# An antibody Fv against an Achromobacter DUF2917 protein

Our target is a DUF2917 domain-containing protein from Achromobacter, possibly a single domain of it: MSFRLADGSTMLLKHALGVRIVCHAGTLWLSEYQRFDDSVLQAGDSITVGSDRDVVLSGLPDAQVALISQ

Our starting binder is an antibody Fv: VH: EVQLVESGGGLVQPGGSLRLSCAASGYTDSGKITNWVRQAPGKGLEWVGMILRDSGFTRYNQKFKDRFTISVDKSKNTLYLQMNSLRAEDTAVYYCARSYRDSENTMKEYWGQGTLVTVSS VL: DIQMTQSPSSLSASVGDRVTITCRASKTIDNRLAWYQQKPGKAPKLLIYSANILASGVPSRFSGSGSGTDFTLTISSLQPEDFATYYCQQYSPGSHTFGQGTKVEIK

This is the structural model for those sequences.
């Protein structure tokens, strides 16, 4: 699934353990519920969600994002 | 052991410039945010901004955006805070801080000891 | 910008007292709130993050509560080493703000 997060837009992912999040363009800010340390993805970066905690994706300023189920 | 060391503080005249360094030792990791935080004598903590080491991506407290620049030299594992057009109110101890997760996935936060900048004629 | 307002600015307490410090955000920050302890001449030390999660190595007499805009740090039985200044911090993506601080002094 691919989509764009415009500046200031957010997306909430629930039950996303094992989902690979890919930033194709822009800057993607990733926050996990009950975590202090956020992740920031630039174009070409990816991260696989390591828990079932809620994940909030933010475009800062904007991002082109893909979610890949494993 | 993980350590952060700030340096480059000192006495500078109003309108002057100064570059602070934050050297990291004991590890290098990617994807983690490092913050600059300052504290004027007898006052509270104030967030200056942040940088992502790998890409040089930055965010700033809007109060400082026009005068302060955060950068990185990855080869030296060192971050910089360039401060221009300094004013008396910029007199403060400047800290760098970041988190690190150990092999047991335990989050730890590390602060340097700080470096003092005094802006005075 | 999100403002953080701490209360009180200072307090005097005795060893063994229960101490409560509050922090209010100008906008909802969900649970993205941290508490710090700072002693004179030292860098701040993280006590609590995510409003109520104790950082590693922090004594269990410290606890945090709240969500949204209203947050509380509690010290259940004040110890001599707890006389310090305490700060709350919001850490929303891309923008952080500290409260003004609360000085806890010996009575």
């Amino acid at each position: 699934m691919s989509f764009r997060l415009a500046d200031g837009s957010t997306m909430l992912l629930k039950h996303a353990l094992g989902v690979r999040i890919v930033c194709h363009a822009g800057t993607l800010w990733l926050s996990e519920y009950q975590r202090f340390d956020d992740s920031v993805l630039q174009a070409g970066d990816s991260i696989t969600v390591g828990s079932d905690r809620d994940v909030v994706l933010s475009g800062l300023p904007d991002a082109q994002v893909a979610l890949i189920s494993q | 052991e993980v350590q952060l060391v700030e340096s480059g503080g000192g006495l500078v005249q109003p309108g002057g410039s100064l570059r602070l360094s934050c050297a990291a030792s004991g590890y290098t990791d990617s994807g983690k945010i490092t913050n600059w935080v300052r504290q004027a004598p007898g006052k509270g903590l104030e967030w200056v901004g942040m940088i992502l080491r790998d890409s040089g991506f930055t965010r700033y407290n809007q109060k400082f955006k026009d005068r302060f620049t955060i950068s990185v030299d990855k080869s030296k594992n060192t971050l910089y805070l360039q401060m221009n057009s300094l004013r008396a109110e910029d007199t403060a101890v400047y800290y760098c801080a970041r988190s690190y997760r150990d092999s047991e996935n335990t989050m730890k936060e590390y602060w340097g000891q700080g470096t003092l900048v005094t802006v005075s004629s | 910008d999100i403002q953080m307002t701490q209360s009180p600015s200072s307090l005097s307490a005795s060893v063994g007292d229960r101490v409560t410090i509050t922090c209010r955000a100008s906008k909802t920050i969900d649970n993205r709130l941290a508490w710090y302890q700072q002693k004179p001449g030292k860098a701040p030390k993280l006590l609590i993050y995510s409003a109520n999660i104790l950082a590693s190595g922090v004594p269990s007499r410290f606890s945090g509560s709240g969500s949204g805009t209203d947050f509380t740090l509690t010290i259940s039985s004040l110890q001599p080493e707890d006389f310090a200044t305490y700060y709350c911090q919001q850490y929303s993506p891309g923008s952080h703000t500290f409260g003004q601080g609360t000085k806890v002094e010996i009575k």

The site has two kinds of surface. Strands contribute Thr10, Leu12, Thr27, Trp29, Ser31, Glu32, Val40, Val56 and Ser58. Loops contribute Gln42, Leu60 and a continuous stretch rich in aromatic and charged side chains: Tyr33, Gln34, Arg35, Phe36, Asp37 and Asp38.

Binder residues carry the label VH or VL, and unlabelled residues belong to the target. Numbering runs sequentially along each chain and follows no antibody scheme. Every structure and binding effect we discuss is computed, and none is measured. Each candidate is built on the current lead, the best design so far, and compared with it.

## The VH loops and their neighbours

Our first candidate combines VH M107D, VH K108R and VL D30Y, and it ranks better than the start. In CDR-H3, VH Met107 simply rests against Phe36. Aspartate keeps that contact, hydrogen-bonds to the Phe36 backbone and forms a salt bridge with Arg35, which plausibly outweighs sitting near the like-charged Asp37. The other new residues make no steady target contact, though we cannot divide the credit. This becomes the current lead.

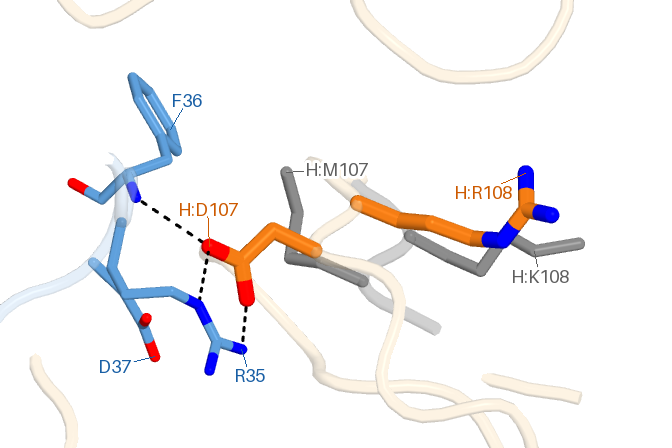
VH M107D and VH K108R are shown with Arg35, Phe36 and Asp37, with old side chains gray, new ones orange and target residues blue. The close-ups each come from a single predicted structure, whose polar contacts are dashed; the description keeps to bonds found in a majority of the models.

Next come VH S55T, VH R108F and VL I53V, and predicted affinity decreases. VH Thr55 preserves the hydrogen bond to Gln42, VL Val53 still meets Gln34, and VH Phe108 only grazes Phe36. The contacts offer no clear explanation.

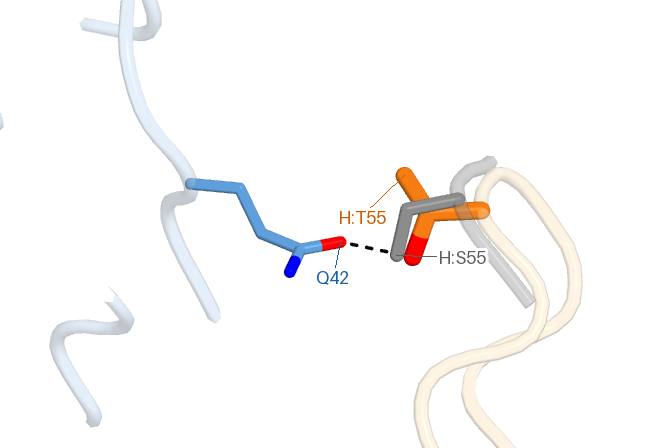
VH S55T is shown beside Gln42.

With VH D107W, VH E109V and VL G94Y, the candidate ranks far worse. No reliable bound structure emerges, so we can reason only from the old contacts. Both acidic VH residues lie against Phe36 in the current lead, and tryptophan cannot reproduce the salt bridge to Arg35. Lost charge and added bulk may both matter.

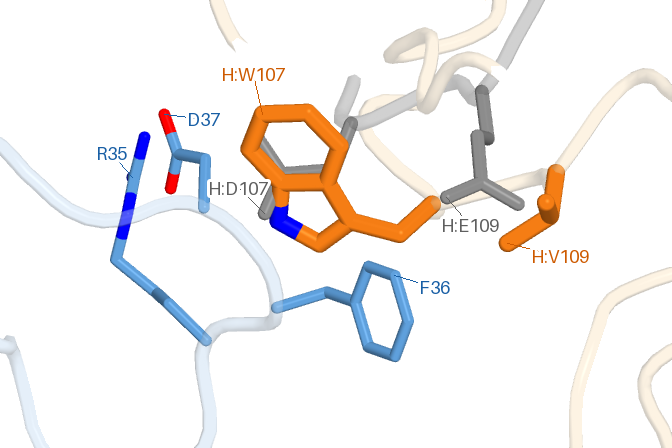
VH D107W and VH E109V are shown with Arg35, Phe36 and Asp37.

Now take VH S55T, VH S99R and VL P93S. Predicted affinity increases. In CDR-H3, VH Arg99 gives up serine's hydrogen bond to Asp37 but stays against Phe36 and Asp37. In CDR-L3, VL Ser93 touches Trp29 more lightly than proline does, while VH Thr55 holds on to Gln42.

The whole Fv also shifts, bringing VH Phe57 to Leu60 and VH Arg59 into a salt bridge with Asp7, and taking VH Ile33 and VH Met50 off Trp29. The gain may come from this new seating. All three substitutions carry forward into the current lead.

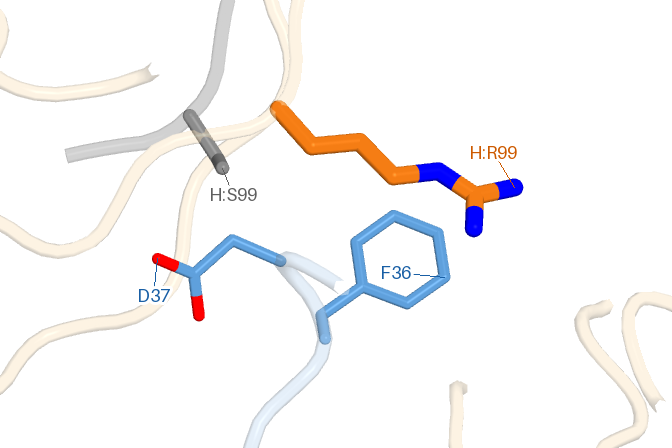
VH S99R is shown with Phe36 and Asp37.

## CDR-L1, CDR-L2 and the surface around Tyr33

The candidate with VH F57L, VH Y100N and VL R32Y ranks far worse, and its placement on the target is uncertain. In the current lead, VL Arg32 of CDR-L1 hydrogen-bonds to Ser31, pairs with Asp54 and lies along Tyr33 and Val56. Tyrosine cannot supply that charge. The smaller VH Leu57 may also fit less well against Thr27 and Leu60, whereas VH Tyr100 has little contact to lose.

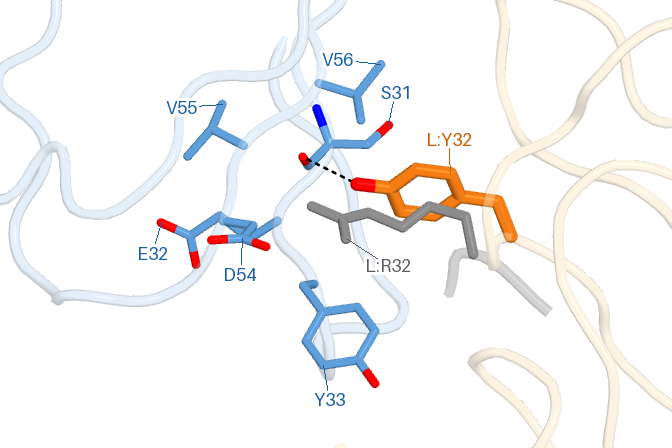
VL R32Y is shown with Ser31, Tyr33, Asp54 and Val56.

Pairing VL Y30D with VL Y91H makes predicted affinity decrease sharply. Since the shift, VL Tyr30 hydrogen-bonds to Thr10 and covers Leu12 and Val56, but aspartate reaches only Val56. VL His91, meanwhile, loses tyrosine's contact with Phe36. Both changes put a smaller, more polar group at a largely nonpolar surface, which could explain the loss.

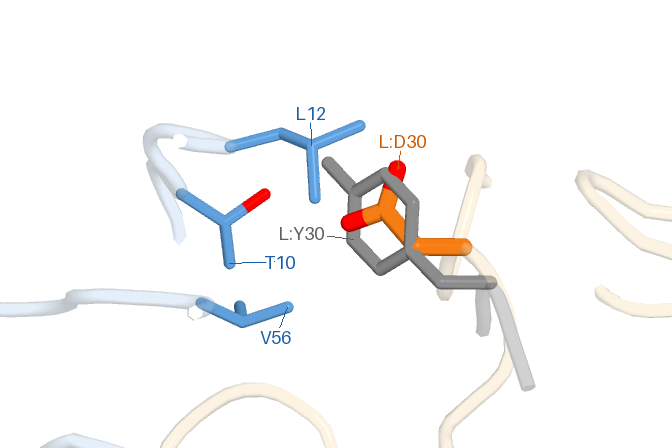
VL Y30D is shown with Thr10, Leu12 and Val56.

What about VH R101K, VL Y49H and VL I53W? Together they rank far worse. VH Lys101 loses arginine's hydrogen bond to the Gln34 backbone while remaining near the positive Arg35, so it may keep the repulsion without the compensation. In the framework, VL His49 touches Gln34 and Arg35 as well as Phe36, while VL Trp53 keeps Gln34 and loses Tyr33.

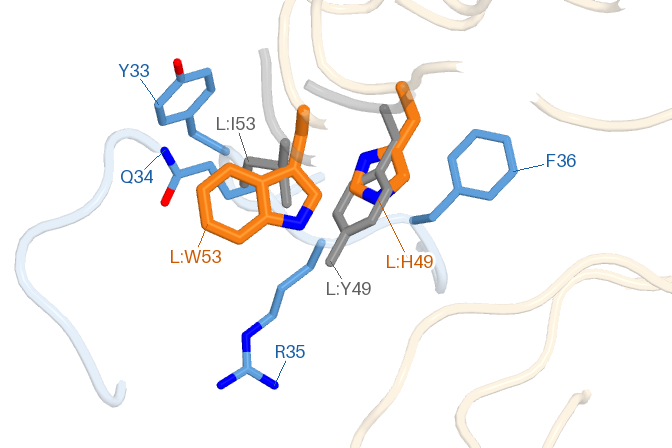
VL Y49H and VL I53W are shown with Tyr33, Gln34, Arg35 and Phe36.

For VL K27S, VL S50L and VL S92V, predicted affinity decreases steeply. VL Ser50, in CDR-L2, hydrogen-bonds to the Tyr33 backbone. Leucine spreads across Tyr33, Gln34 and Arg35 but cannot make that bond, and nearby VL Asn52 loses its own bond to Tyr33. The other two positions have only faint contacts to begin with, so a reasonable inference is that this backbone prefers a polar partner.

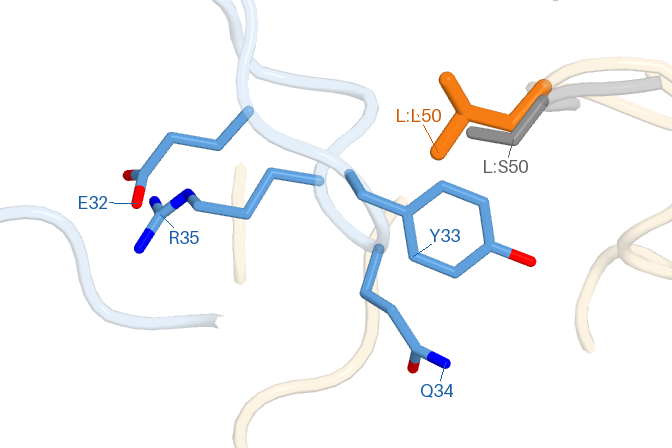
VL S50L is shown with Glu32, Tyr33, Gln34 and Arg35.

We turn to VH F57Y with VL Y49R, which ranks far worse. Each new side chain adds a backbone hydrogen bond, VH Tyr57 to Leu60 and VL Arg49 to Gln34. However, VH Thr55 loses its bond to Gln42, and VH Arg101 loses its bond to Gln34. New hydrogen bonds can come at the expense of existing ones, although that exchange hardly explains so large a drop.

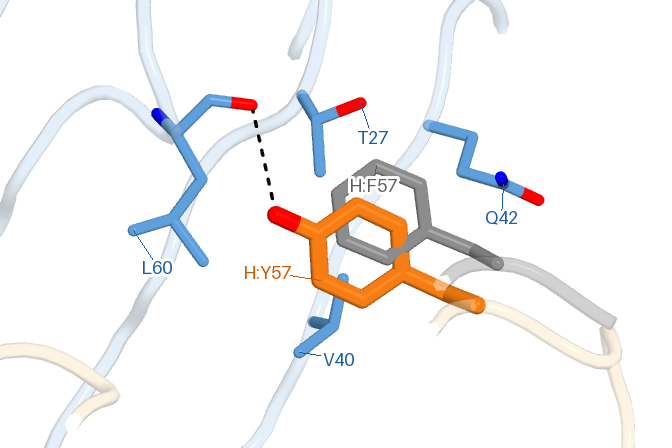
VH F57Y is shown with Thr27, Val40, Gln42 and Leu60.

VH R101K returns alongside VL N31F and VL R32W, and predicted affinity decreases greatly. VL Phe31 meets Tyr33, as asparagine does. VL Trp32 covers a broad patch and keeps a hydrogen bond to Ser31, but gives up arginine's backbone bonds and its salt bridge with Asp54. VH Lys101 again misses Gln34. Extra aromatic surface seems a poor replacement for these polar links.

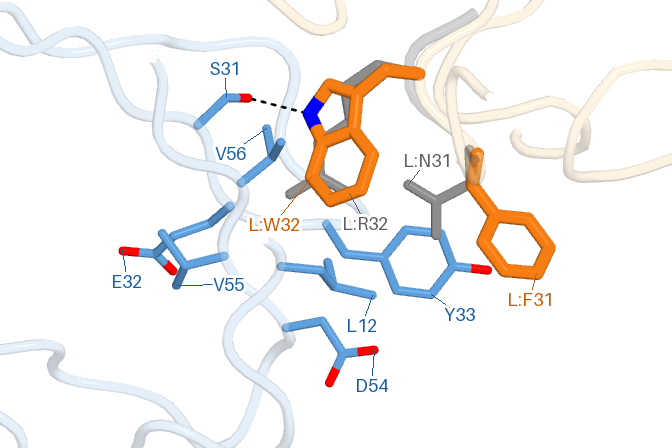
VL R32W and VL N31F are shown with Leu12, Ser31, Tyr33, Asp54 and Val56.

## The Phe36 loop and the strand face

Our next candidate carries VH R99Y and VL N52M, and it ranks worse. VH Tyr99 sits against Phe36 and Asp37 as arginine does, yet VH Asp107 loses its close fit with Arg35 and Phe36, including the backbone hydrogen bond. The ring may be disturbing CDR-H3. VL Met52 also forfeits asparagine's hydrogen bond to Tyr33, so either substitution could be responsible.

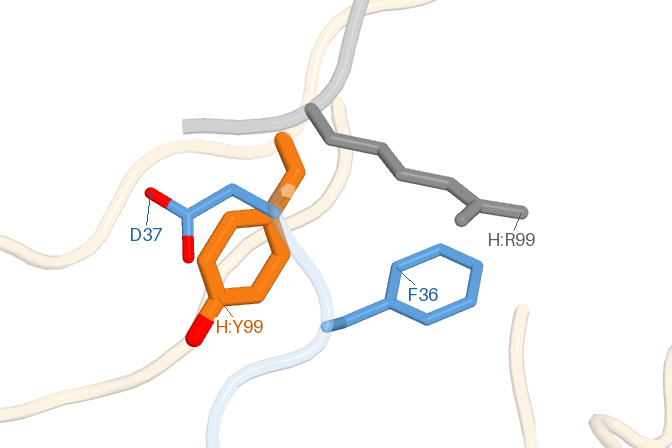
VH R99Y is shown with Phe36 and Asp37.

With VH F57I, VL S50N and VL S93A, predicted affinity is essentially unchanged. VL Asn50 keeps the bond to the Tyr33 backbone and adds one to that of Arg35, consistent with a polar preference here. VH Ile57 largely withdraws from Thr27 and Leu60, and VL Ala93 remains peripheral. Elsewhere, VH gains contact with Trp29 but loses hydrogen bonds to Gln34 and Gln42. These changes appear to cancel, and we keep the current lead.

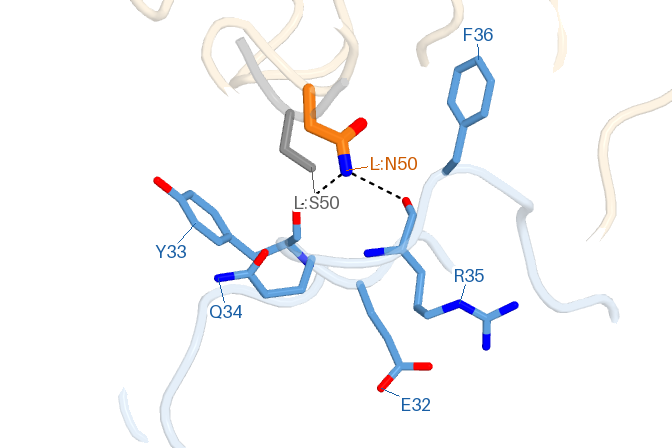
VL S50N is shown with the stretch from Glu32 to Phe36.

Now consider VH S30N and VL S92F. This candidate ranks better. In CDR-L3, VL Ser92 only skims the strands, whereas phenylalanine settles against Thr10 and Val56, whose methyl groups suit a nonpolar ring. VH Ile33 and VH Met50 regain Trp29, although VH Thr55 leaves Gln42 and VH Arg59 loses its bridge to Asp7.

VH position 30 has no steady target contact before or after, making the phenylalanine the likelier contributor, but neither is tested alone. Both substitutions join the current lead.

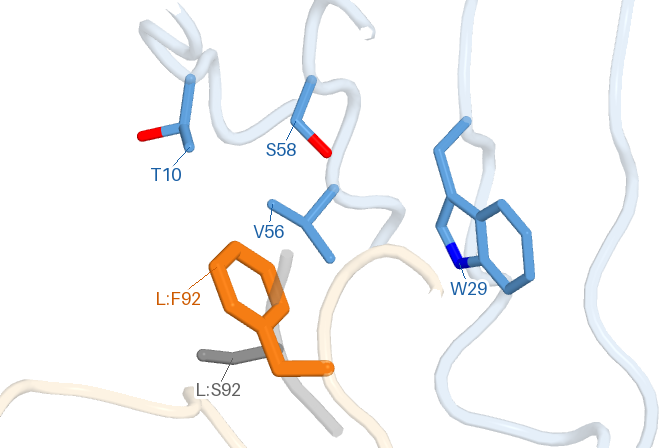
VL S92F is shown with Thr10, Trp29, Val56 and Ser58.

Combining VH L52N, VL Y30V and VL Y91F brings a large decrease in predicted affinity. VH Asn52 still meets Val40, and VL Phe91 still meets Phe36. The clearest change is at VL position 30, where valine retains Val56 but loses Leu12, Tyr33 and the hydrogen bond to Thr10. Like aspartate earlier, it seems too short to span this patch.

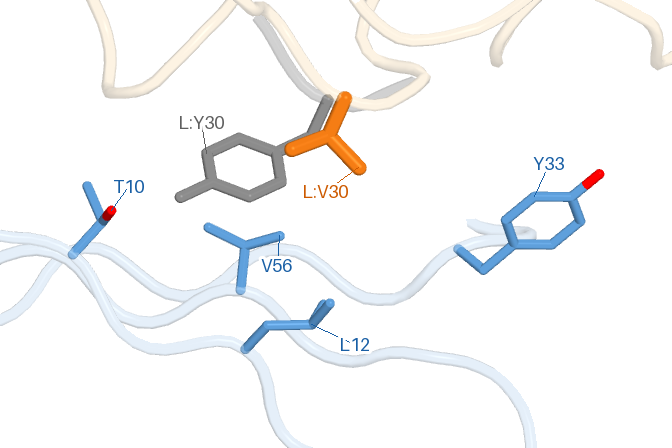
VL Y30V is shown with Thr10, Leu12, Tyr33 and Val56.

## CDR-H3 and CDR-L3 around Phe36 and Trp29

The candidate bearing VH R59Y, VH D107F and VL I53Q ranks far worse. VH Phe107 lies along Arg35, Phe36 and Asp37, but without aspartate's salt bridge or backbone hydrogen bond. VH Lys32 also loses a salt bridge to Asp37. VH Tyr59 moves closer to Leu60 and VL Gln53 keeps Gln34, so suspicion falls mainly on the second aromatic replacement of VH Asp107 that we have seen.

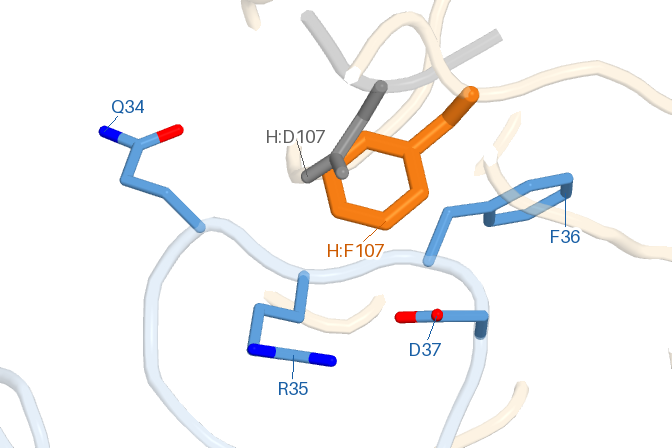
VH D107F is shown with Gln34, Arg35, Phe36 and Asp37.

Next we have VH R99I, VL Y49G and VL I53V, and predicted affinity decreases markedly. VH Ile99 keeps Phe36 but no longer reaches Asp37. Glycine at VL position 49 removes the ring lying against Arg35 and Phe36, while VL Val53 still meets Gln34. VL Asn31 and VL Ser50 also lose their bonds to the Tyr33 backbone, suggesting a looser hold on the whole loop.

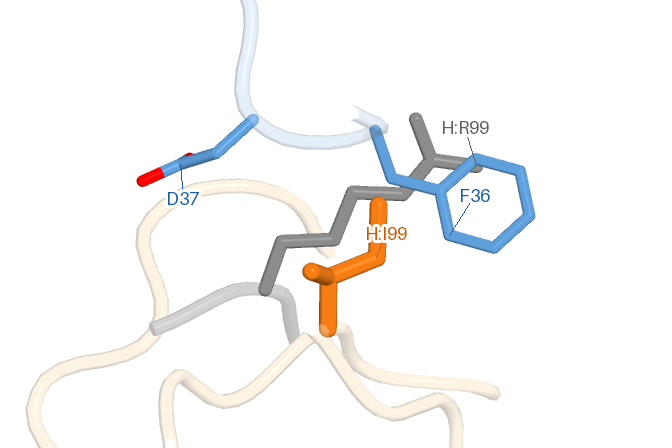
VH R99I is shown with Phe36 and Asp37.

Put together VH L52S, VL I53V and VL S93P, and the design ranks far worse. In the current lead, VL Ser93 touches Trp29 and hydrogen-bonds to Ser58. Proline keeps Trp29 but has no hydroxyl for that bond. VH Ser52 stays at Val40, VL Val53 slips off Gln34, and VL Tyr30 loses its bond to Thr10. Several separate losses may be adding up.

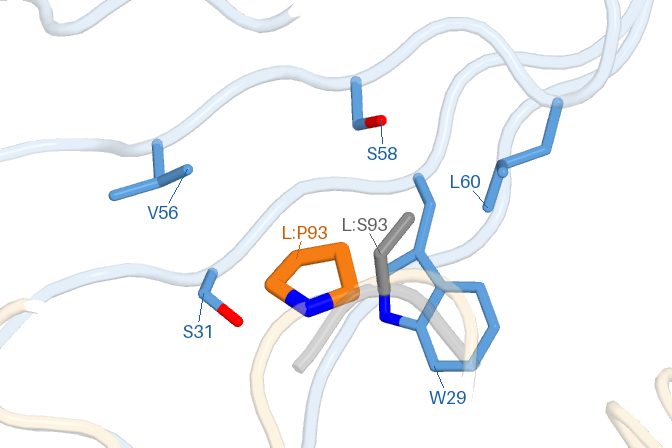
VL S93P is shown with Trp29, Ser58 and Leu60.

With VH E109M, VL A34L and VL Y91M, predicted affinity decreases by a wide margin. VH Met109 maintains contact with Phe36, and VL Leu34, like alanine, only brushes it. VL Met91 loses the firm contact that tyrosine makes there, and VH Asp107 loses its bond to the Phe36 backbone. A flexible chain may support Phe36 less well than a broad ring does.

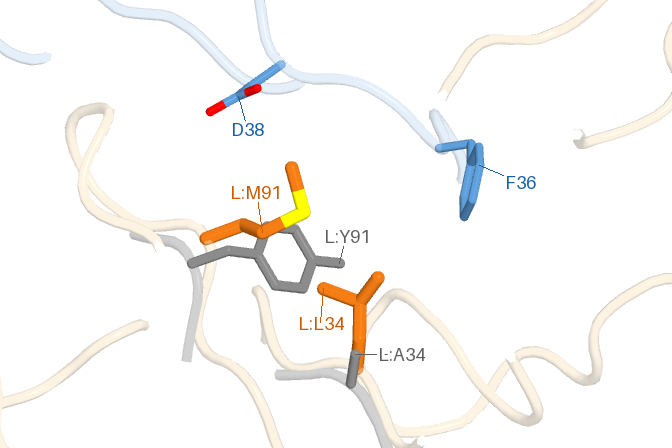
VL Y91M and VL A34L are shown with Phe36 and Asp38.

## The whole interface

The best design overall is the candidate that adds VH S30N and VL S92F. It also inherits VH S55T, VH S99R, VH M107D, VH K108R, VL D30Y and VL P93S. It ranks far better than the start, and its interface is predicted with confidence.

Here is its sequence: VH: EVQLVESGGGLVQPGGSLRLSCAASGYTDNGKITNWVRQAPGKGLEWVGMILRDTGFTRYNQKFKDRFTISVDKSKNTLYLQMNSLRAEDTAVYYCARRYRDSENTDREYWGQGTLVTVSS VL: DIQMTQSPSSLSASVGDRVTITCRASKTIYNRLAWYQQKPGKAPKLLIYSANILASGVPSRFSGSGSGTDFTLTISSLQPEDFATYYCQQYFSGSHTFGQGTKVEIK

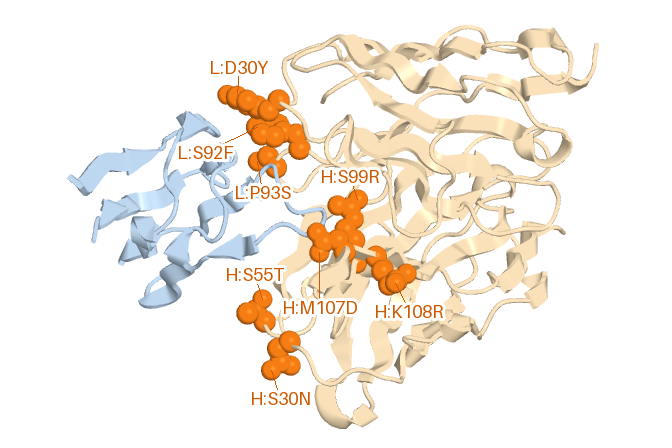
The final complex is shown with the target pale blue, the binder pale orange and the side chains that differ from the start as orange spheres.

So what does this target want? Because the substitutions come in groups, preferences at single positions remain inferences. Around Phe36, the predictions favor an enclosure built from both chains, with the rings of VL Tyr49 and VL Tyr91 joined by VL Leu46, VH Arg99 and VH Glu109. They favor complementary charges beside it: VH Asp107 for Arg35, VH Lys32 for Asp37 and VL Arg32 for Asp38. The loop's backbone suits small polar partners such as VL Asn31 and serine or asparagine at VL position 50.

On the strands, the predictions favor aromatic reach, with VL Tyr30 and VL Phe92 covering Thr10 and Val56. The small VL Ser93 bonds to Ser58, while nonpolar VH Ile33, VH Met50, VH Leu52 and VH Phe57 cover the patch around Trp29 and Val40.

They argue against aromatics in place of VH Asp107 or VL Arg32, short side chains at VL position 30, leucine at VL position 50, lysine for VH Arg101, and removing the tyrosines around Phe36. Above all, they favor added nonpolar contact where it leaves the salt bridges and backbone hydrogen bonds along the Phe36 loop in place.